Reshaping a minibinder against an Smr domain-containing protein

The target is an Smr domain-containing protein from the Bacteroidota/Chlorobiota group, and this sequence may be just one domain of it: MPYPRLEDDGTTVVLDLHGASVADALALARATLREAARRGRTYVRFIHGGSARRDAYRPGTIRQALHAWLDGRTAEAPIADAWRADGYLLLALTLPSHTDPTPIRLRDVQP

The starting design is a minibinder of 64 residues: MSRIDRFLEEEGRKPLTLESAKEFYRELRELAEEEGMPEEEYKRGFRVYTLAQLSKEVIEEVLS

The two are predicted to dock like this:
């Protein structure tokens, strides 16, 4: 299972985090948000799997880590709003004045 | 993926005008309330999925 995966269509960046460790997932999510903001994307979607029912028994999941990260951010974050669905987190970014059409690739957000 | 998530994704991809956004929200409200989702939650979903196409003013008009 060759995860993580990143797809970028110029409007939405999708980062699929299935199979990553929690620490790796969070690092990738942070880098992806920064790069999406830099390139003027409208949305970032993090696919993390799991469900609310299952996650009640497993603290320390990717979903829980991403939610904690979002809850701890300050007001100067580039995020205009967030939708927390079962299985993914969708972030709407503050609209930029400039868009870089070059697609983001996974190597652009890896250390 | 929930019925509400699928609905939001499908309808949010379609071109939106003020009139079609009102219809989108009406249908979202019916579906979300059937599932017991609180009003503030499905309003947030609507805002997130429409921000790419609609100005703040249009969104506020639809939600009023």
């Amino acid at each position: 299972m060759p995860y993580p995966r990143l797809e970028d269509d110029g409007t939405t960046v999708v980062l699929d985090l299935h199979g990553a460790s929690v620490a790796d997932a969070l690092a990738l999510a942070r880098a992806t948000l920064r790069e999406a903001a830099r390139r003027g994307r409208t949305y970032v979607r993090f696919i993390h799997g799991g469900s609310a029912r299952r996650d009640a028994y497993r603290p320390g999941t990717i979903r829980q880590a991403l939610h904690a990260w979002l809850d701890g951010r300050t007001a100067e974050a580039p995020i205009a709003d967030a939708w927390r669905a079962d299985g993914y987190l969708l972030l709407a970014l503050t609209l930029p004045s400039h868009t870089d059409p070059t697609p983001i690739r996974l190597r652009d957000v890896q250390p | 993926m929930s019925r509400i998530d699928r609905f939001l994704e499908e309808e949010g991809r379609k071109p939106l005008t003020l009139e079609s956004a009102k219809e989108f929200y009406r249908e979202l409200r019916e579906l979300a309330e059937e599932e017991g989702m609180p009003e503030e939650e499905y309003k947030r979903g609507f805002r997130v999925y429409t921000l790419a196409q609609l100005s703040k003013e249009v969104i506020e008009e639809v939600l009023s």

The site lies mostly on the target's strands, which present the aromatic Tyr43, Trp83 and Tyr88, the charged Arg45 and Asp81, and the aliphatic Ala82, Leu90, Ala92 and Leu93. Loops add Thr11, Thr42, Ala85, Asp86 and Leu95. The binder meets this surface mainly with its first and third helices.

Every structure here, and every gain or loss, is a computational estimate rather than a measurement. Each step makes one or two replacements in the binder and is compared with the baseline, the best design up to that point.

We begin in the third helix, where the outcome of Ala52Phe is a predicted loss of binding. The alanine rests its methyl group against the target's Tyr43. Two aromatic rings can pair well, but with phenylalanine here the binder has no reliable placement on the target. Presumably the helix lies too close to Tyr43 to admit a ring. We keep the starting design.

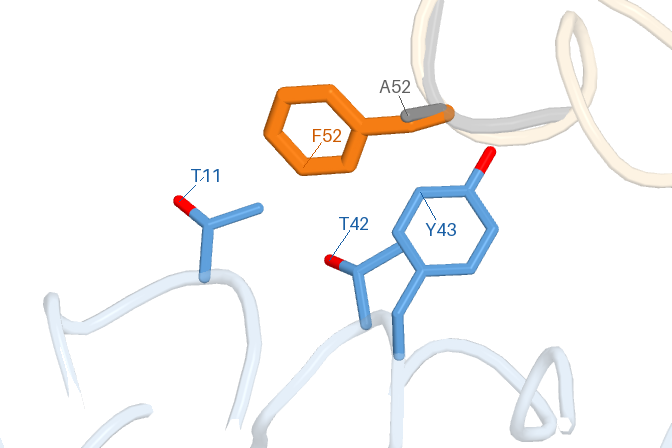
Ala52Phe overlaid on the earlier pose, with the old side chain gray, the new one orange, and the target's Thr11, Thr42 and Tyr43 blue. Only one of the repeated predictions is pictured each time, with dashes for its possible hydrogen bonds; a bond that most other predictions lack is treated as absent in the text.

Following Leu8Val and Arg47Lys together, predicted binding is reduced. Leu8, in the first helix, touches the target's Trp83, while Arg47, in the third, only grazes its Asp81. The variant's position is uncertain. Lysine preserves the charge, and the shorter valine may fail to reach the tryptophan, but we cannot separate their effects. Neither is kept.

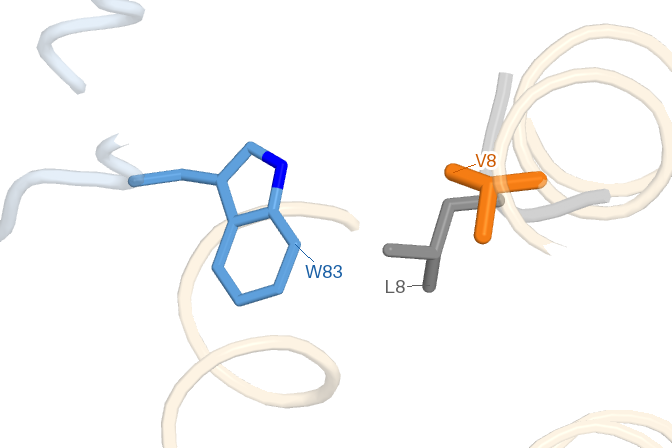
Leu8Val superimposed on the earlier pose beside the target's Trp83.

Carrying Tyr49Phe, the binder is expected to attach far more firmly. The tyrosine, in the third helix, lies against the target's Trp83 and Leu90 and hydrogen bonds to its Tyr88. Phenylalanine keeps the nonpolar contacts and gives up the hydroxyl.

The neighbors adjust too. The binder's Asp5 leaves Tyr88 and settles against the target's Ala85, the binder's Glu9 now hydrogen bonds to Tyr88, and its Arg44 presses against the target's Asp81. It seems that the ring is what counts, and that Tyr88 is better served by the glutamate. This design becomes the baseline.

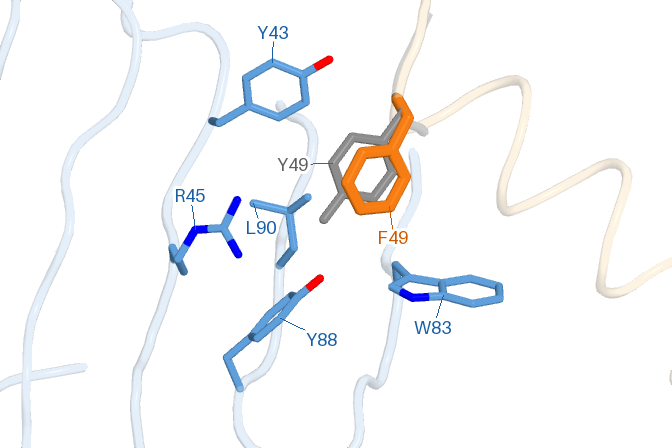
Tyr49Phe among the target's Tyr43, Arg45, Trp83, Tyr88 and Leu90.

The outcome of Glu41Ala with Val48Ile, both in the third helix, is a computed loss of binding. Glu41 leans on the target's Trp83, which alanine hardly reaches. Isoleucine retains the valine's backbone hydrogen bond to the target's Tyr43 and its contacts with Asp81, Ala82 and Trp83, but loses Leu90. The binder's Leu51 also parts from the target's Ala92. Thinner nonpolar coverage may explain the loss, though either replacement could be responsible. The baseline stands.

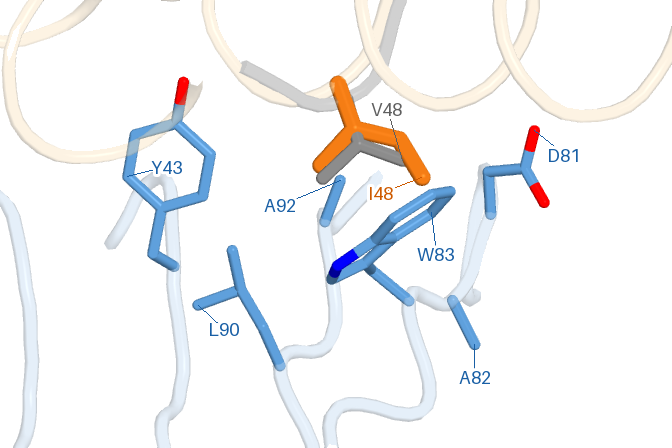
Val48Ile with the target's Tyr43, Asp81, Ala82, Trp83, Leu90 and Ala92.

Following Val48Thr and Phe49Ile, modelled binding is greatly reduced. Both original residues cover the target's Trp83 and Leu90, in the middle of the interface. Threonine puts a hydroxyl where valine has a methyl, and isoleucine removes a flat ring. Either could disturb this largely nonpolar patch, and no dependable arrangement of the complex emerges. We drop both.

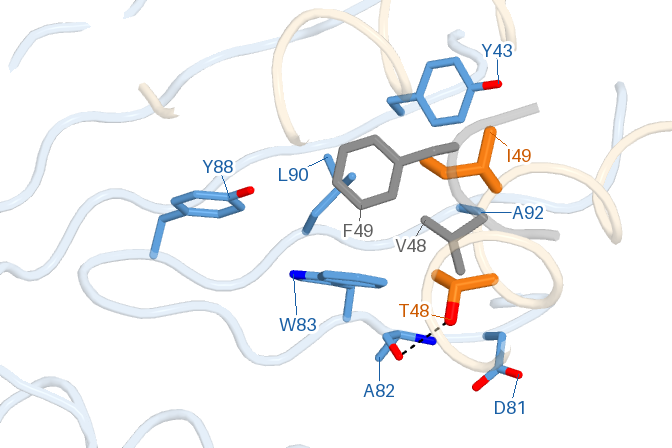
Val48Thr and Phe49Ile facing target residues that include Tyr43, Trp83 and Leu90.

Carrying Asp5Phe, the binder is predicted to attach far less firmly. In the baseline, this first-helix aspartate hydrogen bonds to the target's Trp83 and to the backbone of its Asp86, while touching Ala85. Phenylalanine is bulkier and cannot accept those bonds, which probably explains why the binder no longer finds a clear seat. Asp5 stays.

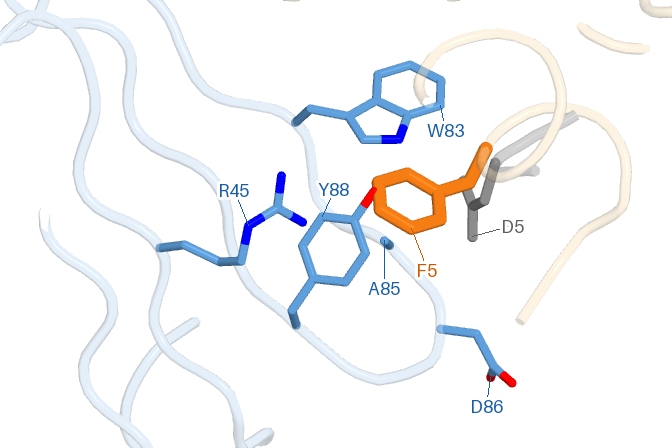
Asp5Phe placed on the earlier pose, near the target's Trp83, Ala85, Asp86 and Tyr88.

The outcome of Leu51Lys is a large predicted loss of binding. This third-helix leucine sits against the target's Tyr43 and Ala92. Lysine has a long hydrocarbon stem, but it ends in a charge that is costly to shield from water. The variant's pose is unresolved, and the likely lesson is that this patch prefers an uncharged partner. Lysine is not kept.

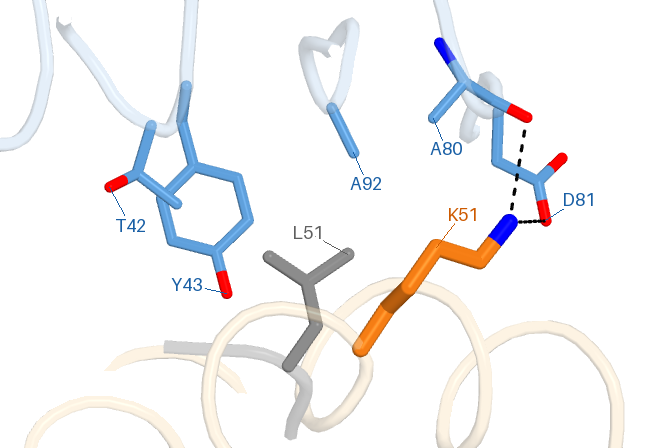
Leu51Lys with the target's Thr42, Tyr43, Asp81 and Ala92.

Following Leu8Ile, computed binding is sharply reduced. Isoleucine has the same atoms as leucine, but it branches next to the backbone, which changes its shape and suits a helix less well. Where leucine meets the target's Trp83, the variant gives no trustworthy contacts to inspect. We can infer that hydrophobicity alone is not enough here, and we keep leucine.

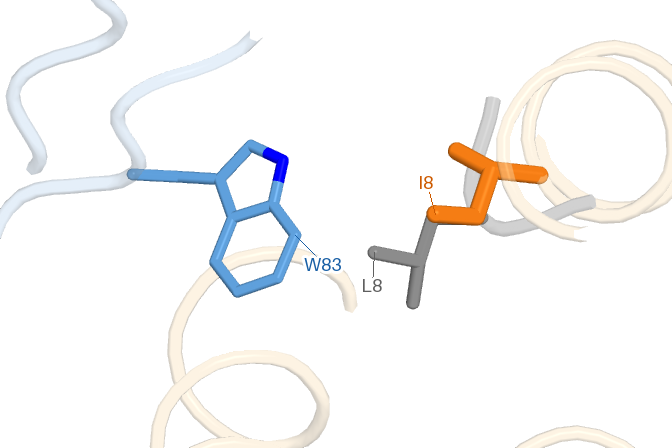
Leu8Ile overlaid on the earlier pose next to the target's Trp83.

Carrying Phe49Leu, the binder is expected to hold on far more weakly. Leucine is still nonpolar, but it lacks the broad face that phenylalanine offers the target's Trp83 and Leu90, and the binder's placement becomes doubtful. Since both tyrosine and phenylalanine make those contacts, an aromatic ring looks important. The baseline is unchanged.

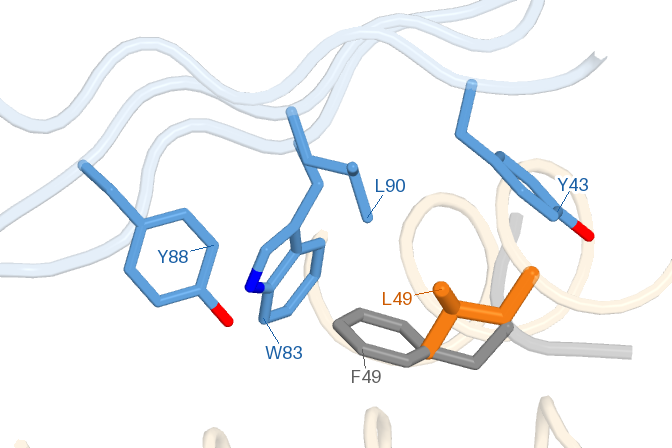
Phe49Leu amid the target's Tyr43, Trp83, Tyr88 and Leu90.

The outcome of Phe49Val is a large loss of modelled binding. Valine is smaller still and probably cannot span the target's Trp83 and Leu90 as the ring does. Again no convincing complex forms, in line with the other aliphatic residues tried here. Phe49 remains.

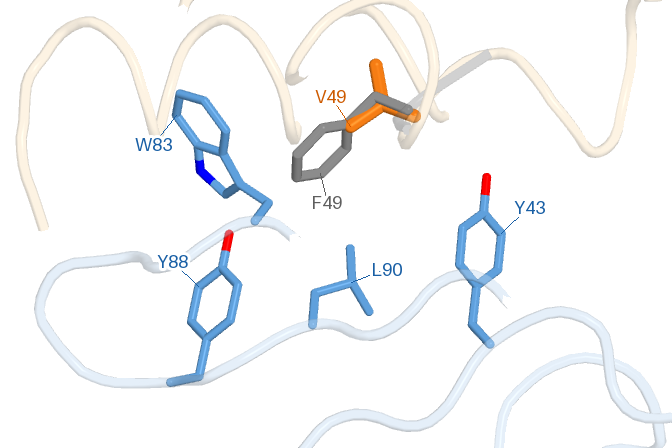
Phe49Val superimposed on the earlier pose, with the target's Tyr43, Trp83, Tyr88 and Leu90.

Following Ser55Thr, predicted binding is much reduced. Ser55 lies in a loop beyond the third helix and makes no lasting contact with the target. Yet adding a single methyl group leaves the binder without a well-defined position. The contacts do not explain this result. We retain the serine.

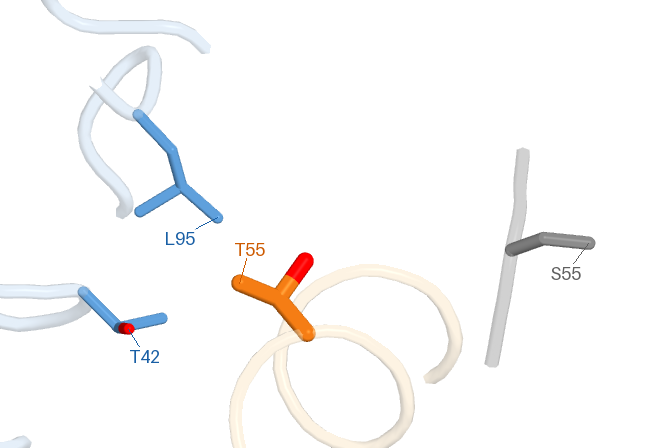
Ser55Thr placed on the earlier pose, with the target's Thr42 and Leu95.

Carrying Asp5Glu, the binder is predicted to attach much less firmly. Glutamate still touches the target's Ala85 and bonds to the Asp86 backbone, but it merely rests against Trp83, without the aspartate's hydrogen bond. Across the interface, the binder's Ala52 gains a backbone hydrogen bond to the target's Tyr43, while Leu51 loses touch with Tyr43 and Ala92. The charge is the same, so the extra length probably shifts the fit. As with phenylalanine, something larger than aspartate seems unwelcome, and we discard it.

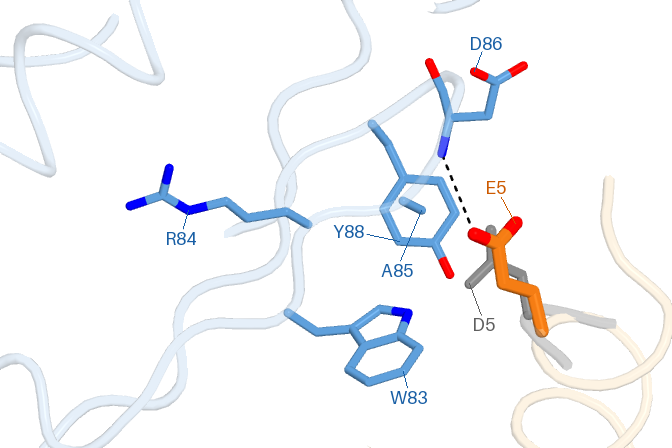
Asp5Glu beside the target's Trp83, Ala85, Asp86 and Tyr88.

The outcome of Glu9Pro is a large computed loss of binding. From the first helix, Glu9 forms a salt bridge with the target's Arg45 and a hydrogen bond with its Tyr88. Proline's side chain can make neither, and it also tends to break a helix. Either effect could account for the unsettled pose. Glu9 stays.

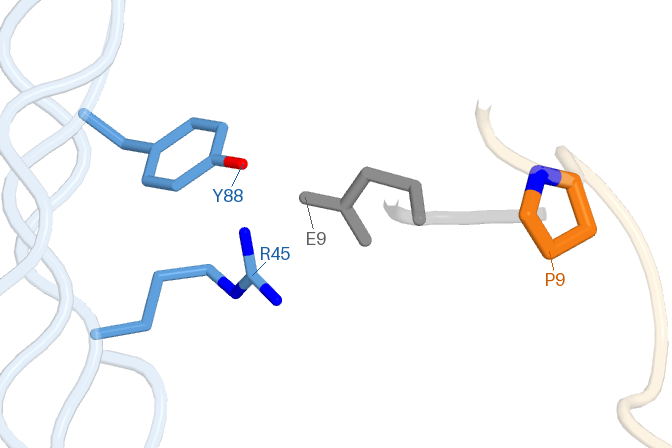
Glu9Pro overlaid on the earlier pose, facing the target's Arg45 and Tyr88.

Following Val48Ile and Leu51Met, predicted binding is enhanced. Isoleucine keeps the backbone bond to the target's Tyr43 and the contacts with Asp81 and Trp83, while giving up Ala82 and Leu90. Methionine covers the target's Tyr43 and Ala92, as leucine does, and also reaches Thr42. Meanwhile the binder's Arg44 gains a hydrogen bond to the Ala82 backbone and a contact with Trp83, and its Ala52 gains a backbone bond to Tyr43.

A flexible, uncharged methionine may let the third helix settle more closely. But Val48Ile has now appeared in both a predicted loss and a predicted gain, and neither replacement is tested alone, so the credit belongs to the pair. Both join Phe49 in the baseline.

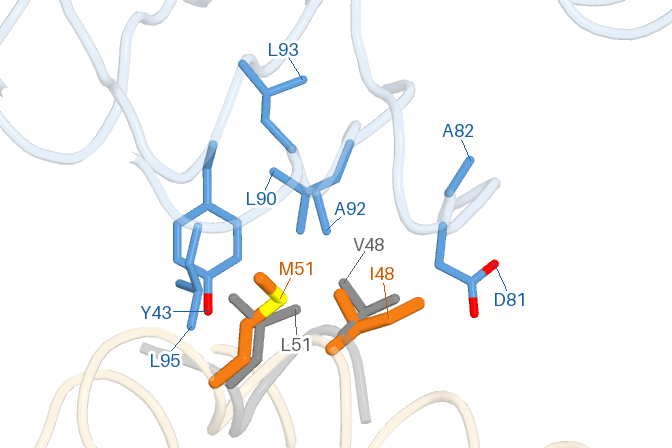
Val48Ile and Leu51Met with the target's Tyr43, Asp81, Ala82, Leu90, Ala92 and Leu95.

Carrying Asp5Trp and Glu41Phe, the binder is expected to attach far less firmly. Both acidic residues contact the target's Trp83, Asp5 through a hydrogen bond. With large rings in their place, the binder cannot be positioned with any assurance. Crowding and the loss of the aspartate's bonds are plausible causes, consistent with the other results at position 5, but the share due to Glu41Phe is unknown. Neither is adopted.

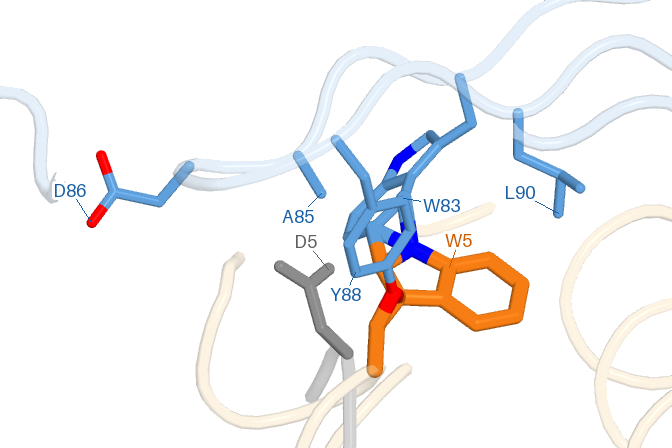
Asp5Trp near the target's Trp83, Ala85, Asp86, Tyr88 and Leu90.

The outcome of Leu8Tyr with Ala52Leu is a large predicted loss of binding. Leu8 meets the target's Trp83, and Ala52 now both touches its Tyr43 and bonds to it through the backbone. The variant has no credible bound arrangement. Both replacements add bulk where the fit may already be snug, though we cannot say which matters more. The baseline holds.

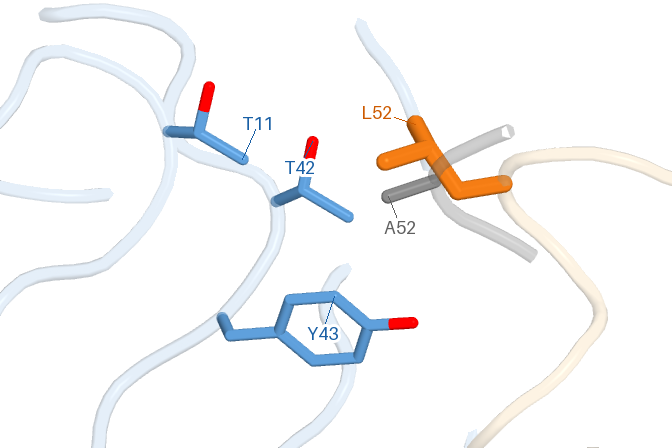
Ala52Leu with the target's Thr11, Thr42 and Tyr43.

Following Leu8Phe, modelled binding is reduced. Phenylalanine still contacts the target's Trp83, but next door the binder's Glu9 loses its hydrogen bond and its close contact with the target's Tyr88. Perhaps the ring nudges the first helix out of place. Every alternative tried at position 8 points to leucine's particular shape, so we keep it.

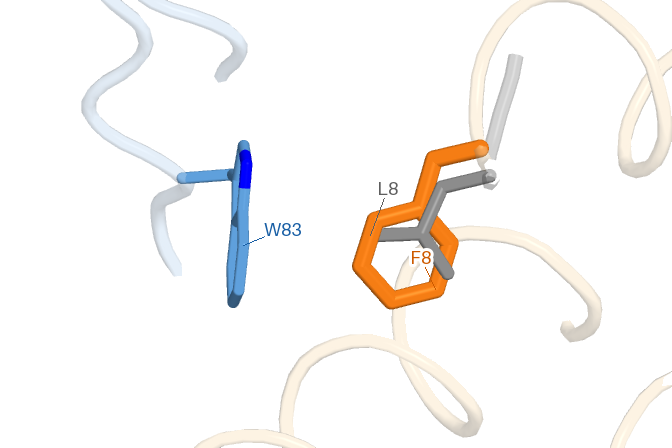
Leu8Phe against the target's Trp83.

Carrying Gly12Ser, the binder is predicted to attach more firmly. Neither glycine nor serine makes a persistent target contact from this spot in the first helix. The change appears elsewhere, as the binder's Phe49 gains a backbone hydrogen bond to the target's Tyr43. Serine is less flexible than glycine and may steady the fold, but that is a guess about an indirect effect. Ser12 enters the baseline.

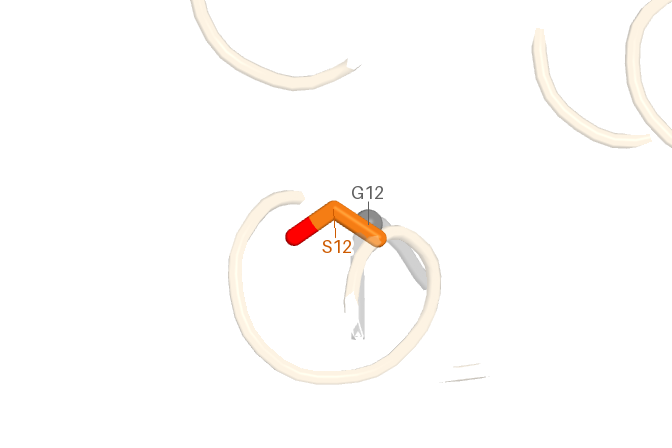
Gly12Ser, with no target residue near enough to be drawn.

The outcome of Glu9Phe with Glu41Met is a large computed loss of binding. Phenylalanine lies against the target's Arg45, but the salt bridge is gone, as is the hydrogen bond to Tyr88. Methionine keeps the contact that Glu41 makes with the target's Trp83. The binder's Asp5 picks up Tyr88, through contact and a backbone bond, while Arg44 stops resting on the target's Asp81 and Trp83, and Ile48 loses a contact it has regained with Ala82. Losing Glu9's polar bonds is a likely cause, as with proline, although methionine may contribute. Both are set aside.

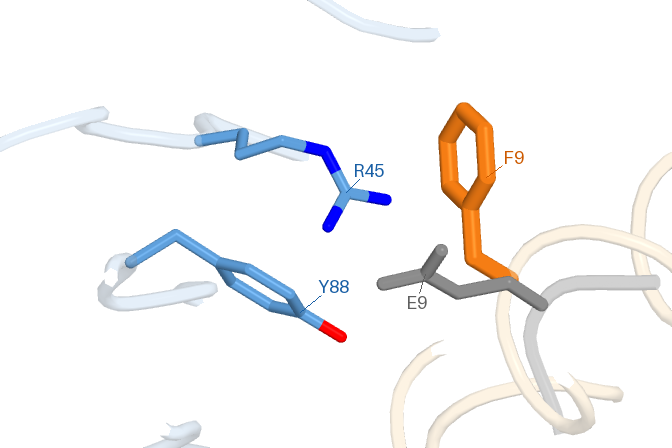
Glu9Phe facing the target's Arg45 and Tyr88.

The best design overall carries Gly12Ser, Val48Ile, Tyr49Phe and Leu51Met. It is predicted to bind far better than the starting design, with a confidently modelled interface.

Here is its sequence: MSRIDRFLEEESRKPLTLESAKEFYRELRELAEEEGMPEEEYKRGFRIFTMAQLSKEVIEEVLS

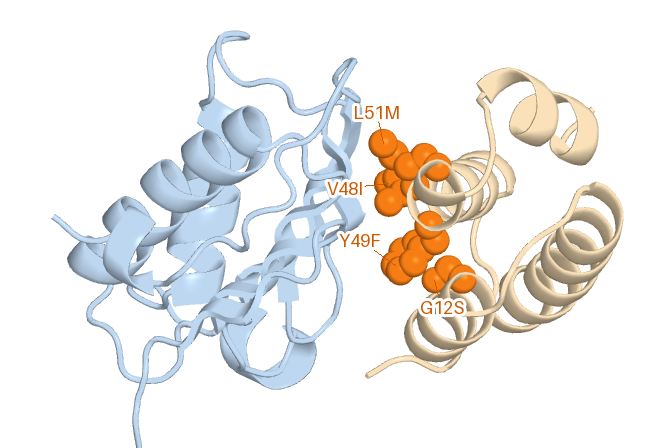
The whole final complex, with the target pale blue, the binder pale orange, and side chains that differ from the start as orange spheres.

So what does this target want? The predictions favor a binder that surrounds the target's Trp83, here with Leu8, Met37, Glu41, Arg44, Ile48 and Phe49. Position 49 does best with an aromatic ring lacking a hydroxyl, and position 8 with leucine. Near the target's Thr42, Tyr43, Ala92 and Leu95, they favor methionine at binder position 51, paired with isoleucine at 48. A small alanine at 52 appears to let the third helix approach Tyr43 and bond to it through the backbone.

Around that core, they favor well-matched polar residues: a short aspartate at 5 to hydrogen bond with the target's Trp83, glutamate at 9 for its Arg45 and Tyr88, and arginine at 44 for its Asp81 and Ala82 backbone. Away from direct contact, serine is preferred at both 12 and 55.

The predictions argue against larger residues at 5 and 52, aliphatic ones at 49, lysine at 51, and giving up the glutamate at 9. Even conservative replacements can carry a large predicted cost, so this site seems to ask for the right length and shape as much as the right chemistry.